# Nanobody substitutions against a fungal stress responsive alpha-beta barrel domain-containing protein

Target: MAVEHVVFLKLKQMNSEEWRTISETFHGMKNKIPGILDMSIGSNFNAERNKGFTHALRVKFQDEQSLQKYADHPLHLHFKKLLVHESDPICLDWKC

Starting nanobody (the binder), numbered sequentially along the chain: QVQLQESGGGLVQPGGSLRLSCSASGSISNFNRMGWYRQALGKQRELVANILPFDITNYIDSVKGRFTISRDNAKNMVYLQMNSLKPEDTAVYFCNAFKLIIGGGGRAESYWGQGTQVTVSS

Folding the sequences together gives this model.
């Protein structure tokens, strides 16, 4: 069963070079971490019902094992360190 | 503070190859991104290629398949192998290093070399 992994992020303000580094690191994971089928990351443009979240990311995995390996992968841990949170993210995972 | 020095530019015929080198005066392992930019006469400086930790590489479309960026952290070197050179690749090529200051309120450090000329002419 494929798995969708979605995270809503409340990030501190950043400039275009910081965002570029974050985005390039995120997308670079697809070719370095096995089992990623698709992914995207972006800034929120919705002015309503956003609860203050500024960004979101989505990763579709081949299976739950791939998600589990991703969670502890050194590149994923490096990516997480680039994010400067204003508050805790919200994460939802589901089978599809 | 890090100083960057490019070398390896020159005059080459179309279809030829050059390898650019960027020597850093200190450790490059802590930079979030290193890269090569170029500036043709009368144009704005543009990204050519960059390399991030875990050897994540990115290229502009016009150089994909022809240029390869790499680095050697032990030697504090970044390289750009340029193959199948075309007249439109003519420019001054600059090495860049970029470091995010985590927890610094969006602060970043950016270092540039002086540039090396690449000329592709028949």
């Amino acid at each position: 069963m494929a798995v969708e992994h979605v995270v809503f992020l409340k990030l501190k303000q950043m400039n275009s070079e910081e965002w570029r580094t974050i985005s390039e690191t995120f997308h670079g994971m697809k070719n370095k971490i096995p089992g990623i089928l698709d992914m995207s990351i972006g800034s929120n443009f919705n002015a309503e019902r956003n609860k203050g979240f500024t960004h979101a990311l989505r990763v579709k995995f081949q299976d739950e094992q791939s998600l589990q390996k991703y969670a502890d992968h050194p590149l994923h841990l490096h990516f997480k360190k680039l994010l400067v949170h204003e508050s805790d993210p919200i994460c939802l995972d589901w089978k599809c | 503070q890090v100083q960057l020095q490019e070398s390896g530019g020159g005059l080459v015929q179309p279809g030829g190859s050059l390898r650019l080198s960027c020597s850093a005066s200190g450790s490059i392992s802590n930079f979030n991104r290193m890269g090569w930019y170029r500036q043709a006469l009368g144009k704005q400086r543009e990204l050519v290629a960059n390399i991030l930790p875990f050897d994540i590489t990115n290229y502009i479309d016009s150089v994909k398949g022809r240029f390869t960026i790499s680095r050697d952290n032990a030697k504090n070197m970044v390289y750009l192998q340029m193959n199948s050179l075309k007249p439109e690749d003519t420019a001054v090529y600059f090495c860049n290093a970029f470091k995010l200051i985590i927890g610094g309120g969006g602060r970043a450090e950016s270092y540039w070399g002086q540039g090396t000329q690449v000329t592709v002419s028949s």

All structures and effects on binding reported here come from computation, not experiment.

## N32V

Problem: How does N32V, in the binder's CDR1, compare with the starting design?

Solution: It ranks better and is carried forward. Asparagine only grazes target T21 and L82, whereas valine rests against both, suggesting that this spot suits a nonpolar side chain. Binder F98 and the A108 backbone also gain contact with target E18, while binder I56 leaves target T25.

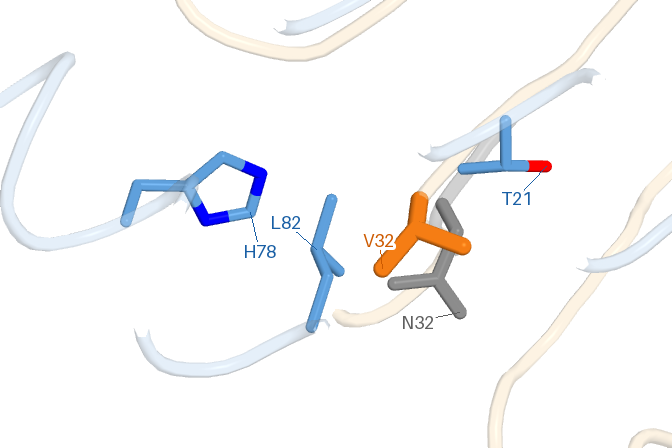
N32V, with the old side chain gray, the new one orange and target T21, H78 and L82 blue. Dashes in these pictures mark polar contacts in a single prediction; the text follows the consensus of the predictions, so the two can differ.

## L100P

Problem: What does L100P, in CDR3, do to the best design so far?

Solution: It is predicted to be tolerated, with no gain, so L100 stays. Leucine leans on target L82, while proline only brushes E18, T21 and L82. The leucine's contact appears dispensable.

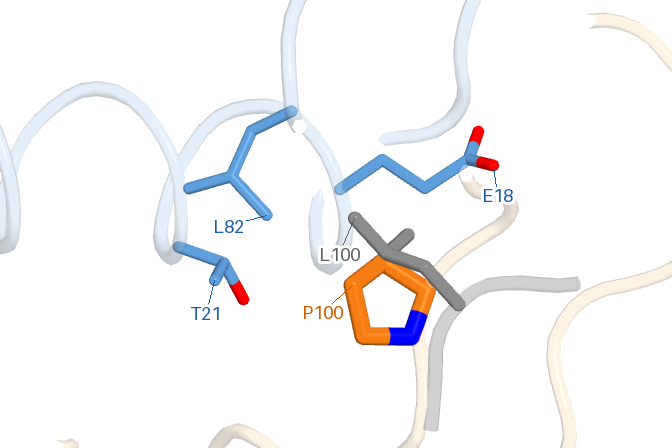
L100P beside target E18, T21 and L82.

## P53I

Problem: How does P53I fare in CDR2?

Solution: It scores below the best design so far. Both side chains touch target H78, but binder V32 loses target L82, and the binder's A108 backbone loses its hydrogen bond to target E18.

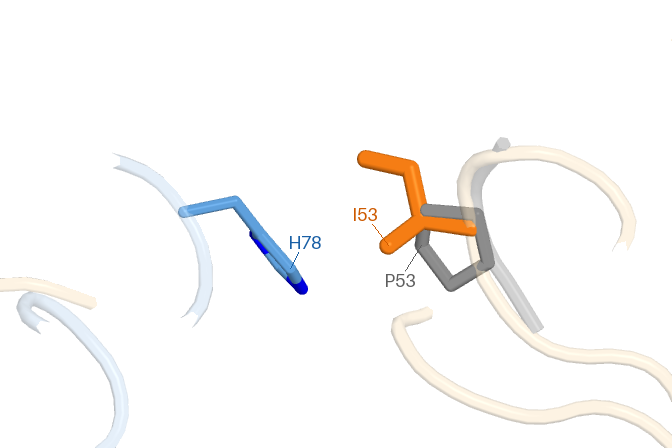
P53I beside target H78.

## I56Y

Problem: What follows from I56Y in CDR2?

Solution: The design ranks far worse. Isoleucine lies against target G28 and L75, while the tyrosine variant cannot be placed reliably. Glycine lets a neighbor approach the target helix closely, so there may be too little room for a ring.

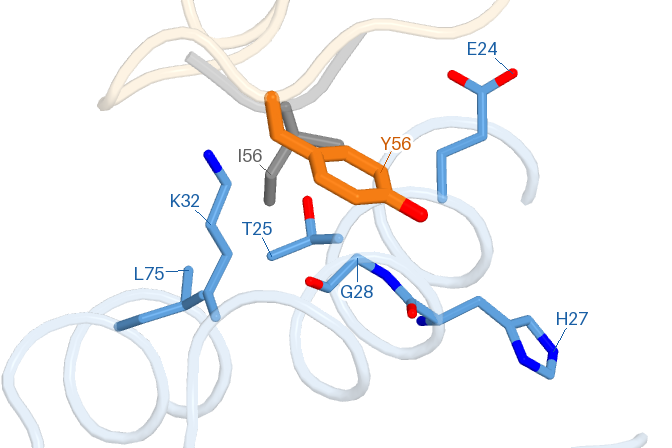
I56Y laid onto the earlier design's pose, with target E24, T25, H27, G28, K32 and L75.

## F54M

Problem: What is the effect of F54M in CDR2?

Solution: It is predicted to be severely damaging. Phenylalanine sits against target P74, L75 and H78, and its backbone hydrogen-bonds to K32. Methionine keeps that bond but trades H78 for H73. New contacts elsewhere do not compensate, perhaps because a flexible chain cannot replace a flat ring.

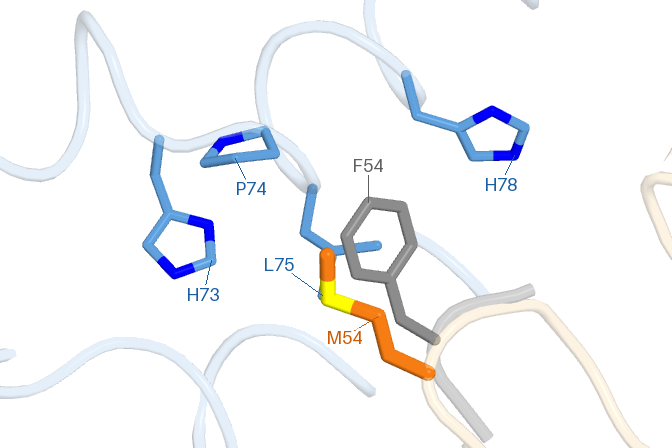
F54M among target H73, P74, L75 and H78.

## R107K

Problem: Where does R107K, in CDR3, rank?

Solution: It ranks about level with the best design so far and is not kept. Arginine's backbone hydrogen-bonds to target E18, whereas lysine makes no lasting contact. That bond seems to contribute little.

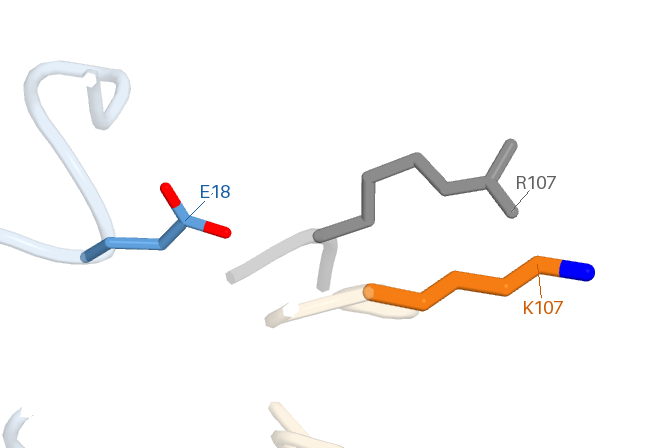
R107K near target E18.

## P53L

Problem: How does CDR2 respond to P53L?

Solution: The substitution is predicted to be tolerated without benefit, so P53 remains. Leucine preserves the contact with target H78 and loses the same contacts elsewhere as isoleucine did. The contacts therefore do not explain why only isoleucine ranks worse.

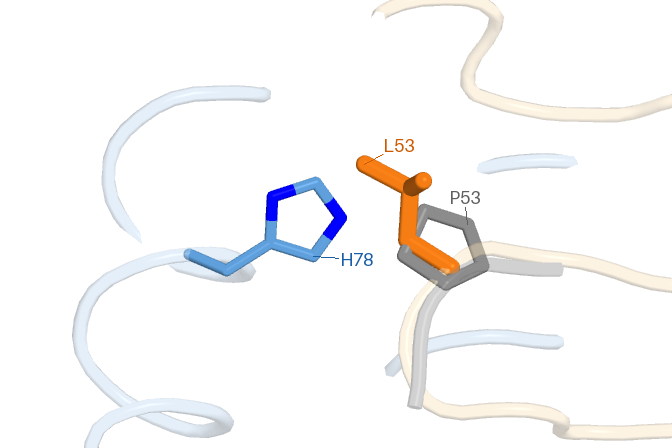
P53L beside target H78.

## R33I

Problem: What happens with R33I in CDR1?

Solution: The design is predicted to bind far worse. Despite lying near the like-charged target R20, arginine forms a salt bridge with E17 and hydrogen-bonds to its backbone and to T21. Isoleucine merely touches T21, and neighboring binder V32 loses its contacts. Losing the polar network probably explains the drop.

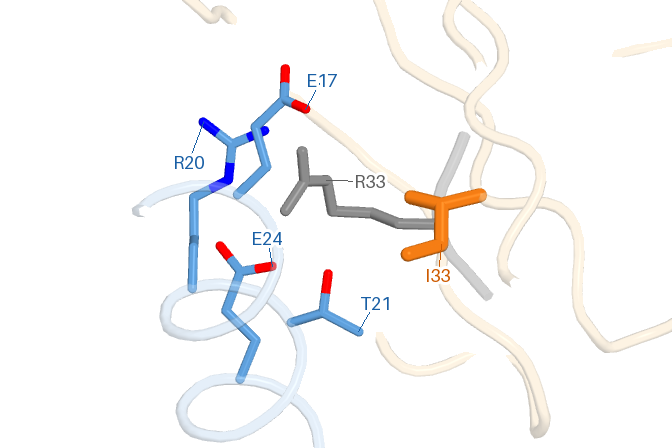
R33I with target E17, R20, T21 and E24.

## R107Q

Problem: How does R107Q, in CDR3, compare?

Solution: It ranks about the same and is set aside. Glutamine only skims target E18, and the backbone hydrogen bonds from binder positions 107 and 108 disappear. Positive charge seems unnecessary here.

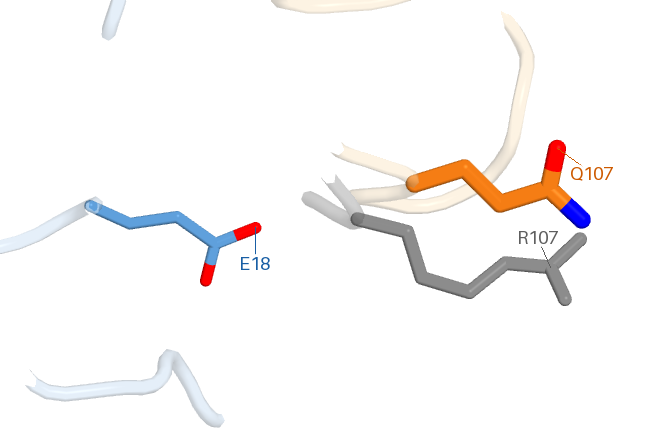
R107Q near target E18.

## R107N

Problem: What does R107N do at the same position?

Solution: Predicted binding is essentially unchanged, and R107 stays. The shorter asparagine also hardly reaches target E18 and loses the same backbone bonds. This position appears indifferent among the polar side chains tried.

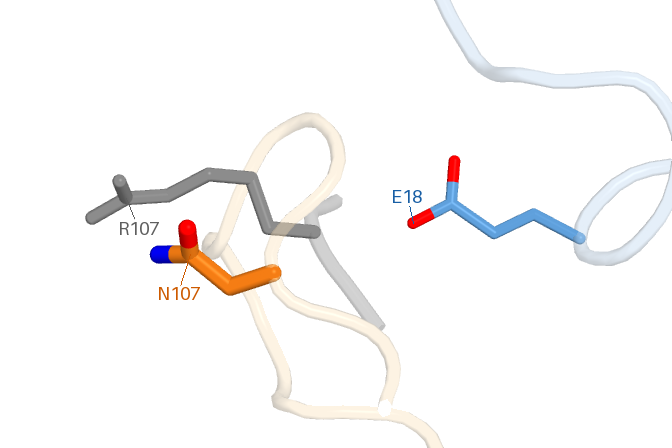
R107N near target E18.

## R33F

Problem: What is the outcome of R33F in CDR1?

Solution: It scores far below the best design so far. The salt bridge and hydrogen bonds to target E17 and T21 give way to faint contact with R20 and T21. As with isoleucine, nonpolar bulk seems a poor replacement for arginine's charge and hydrogen-bond donors.

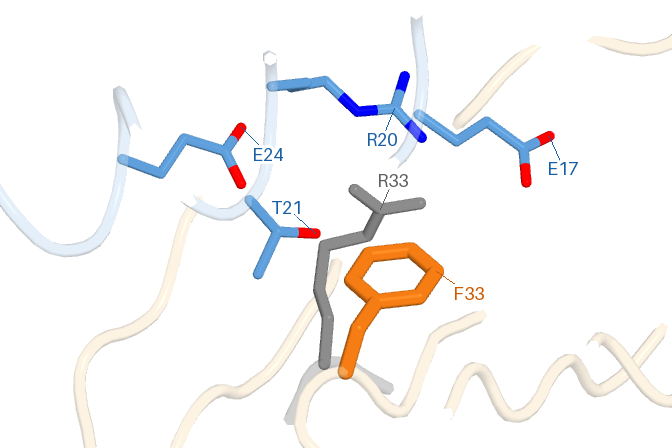
R33F with target E17, R20, T21 and E24.

## F98N

Problem: How does F98N fare in CDR3?

Solution: It ranks worse. Phenylalanine covers target E17, E18 and T21, while the smaller asparagine just grazes E17. Binder R33 also loses its hydrogen bond to the target's E17 backbone, so the ring may both cover the helix and steady the arginine.

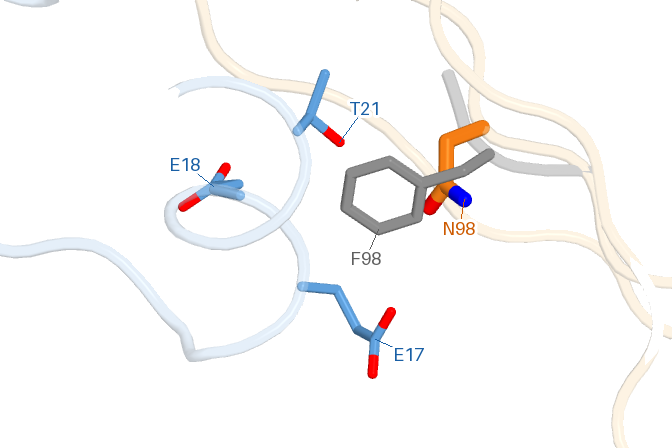
F98N with target E17, E18 and T21.

## F54V

Problem: What follows from F54V in CDR2?

Solution: This design is predicted to bind far worse. No reliable complex emerges, so its contacts cannot be read. Valine is plausibly too short to span target P74, L75 and H78 as phenylalanine does.

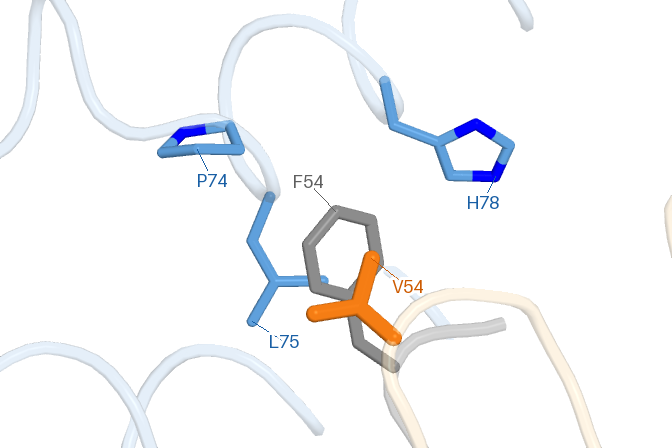
F54V with target P74, L75 and H78.

## F54L

Problem: Where does F54L, at that same position, rank?

Solution: It ranks far worse, and its placement is also uncertain. Methionine, valine and leucine are all nonpolar, so the target patch of P74, L75 and H78 seems to need the ring's size or shape as well.

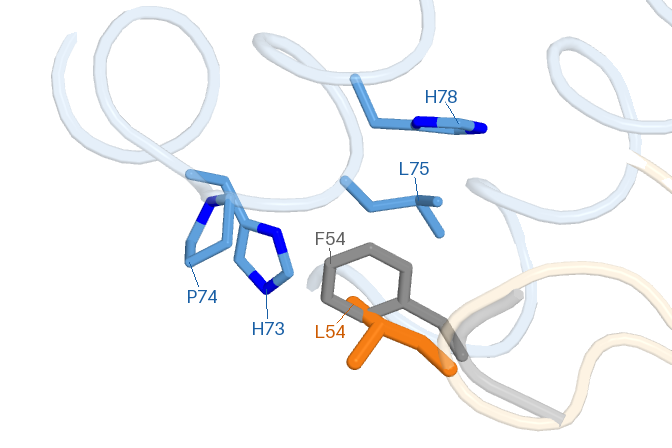
F54L with target H73, P74, L75 and H78.

## G106Y

Problem: What does G106Y do in CDR3?

Solution: It is predicted to be advantageous and joins N32V in the best design so far. Glycine scarcely meets target E18 and V84. Tyrosine nestles against M14, E18, I22 and V84 and hydrogen-bonds to the backbones of L82 and V84. Binder I102 gains target L82 and V84, while binder V32 loses that leucine. The ring probably fills a largely nonpolar space, with its hydroxyl suited to the exposed backbone.

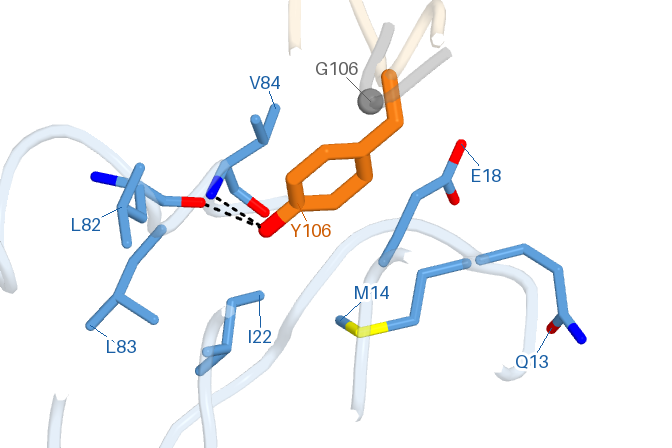
G106Y among target Q13, M14, E18, I22, L82, L83 and V84.

## A108S

Problem: How does A108S, in CDR3, compare with the N32V/G106Y design?

Solution: It scores above that design and is kept. Alanine hardly reaches target E18, whereas serine rests against it and forms a hydrogen bond. A hydroxyl suits a carboxylate, which may outweigh binder L52 losing target T25 and binder Y106 losing target E18.

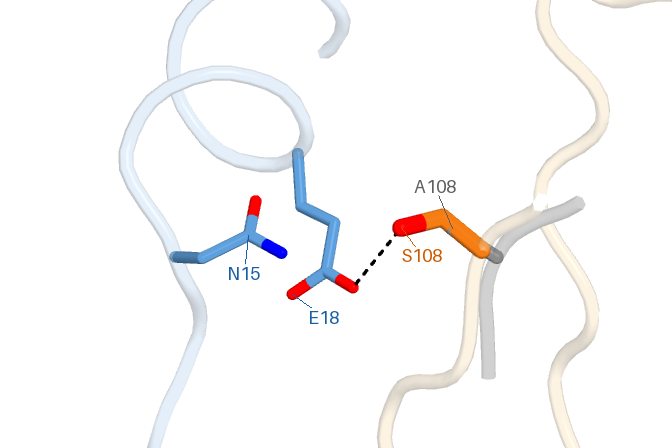
A108S with target N15 and E18.

## The final design

The best design overall is N32V/G106Y/A108S. It ranks far better than the start, and its interface is predicted with confidence.

Final sequence: QVQLQESGGGLVQPGGSLRLSCSASGSISNFVRMGWYRQALGKQRELVANILPFDITNYIDSVKGRFTISRDNAKNMVYLQMNSLKPEDTAVYFCNAFKLIIGGGYRSESYWGQGTQVTVSS

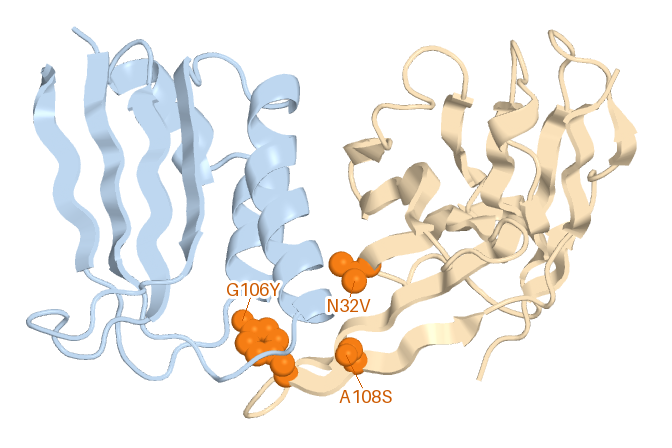
The whole final complex, with the target pale blue, the binder pale orange and the side chains that differ from the start as orange spheres.

## What this target wants from a binder

The predictions favor arginine at binder position 33, bonding to target E17 and T21, with a ring at 98 and a small nonpolar residue at 32 along the same target helix. In CDR2 they favor phenylalanine at 54 against target P74, L75 and H78, and the compact isoleucine at 56 against G28 and L75. In CDR3 they favor tyrosine at 106, reaching target M14, I22 and V84, and serine at 108 for target E18.

They disfavor nonpolar replacements for binder R33, nonaromatic replacements for F54, tyrosine at 56, asparagine at 98 and isoleucine at 53. Proline at 100, leucine at 53 and the polar alternatives at 107 are predicted to be tolerated but offer no gain.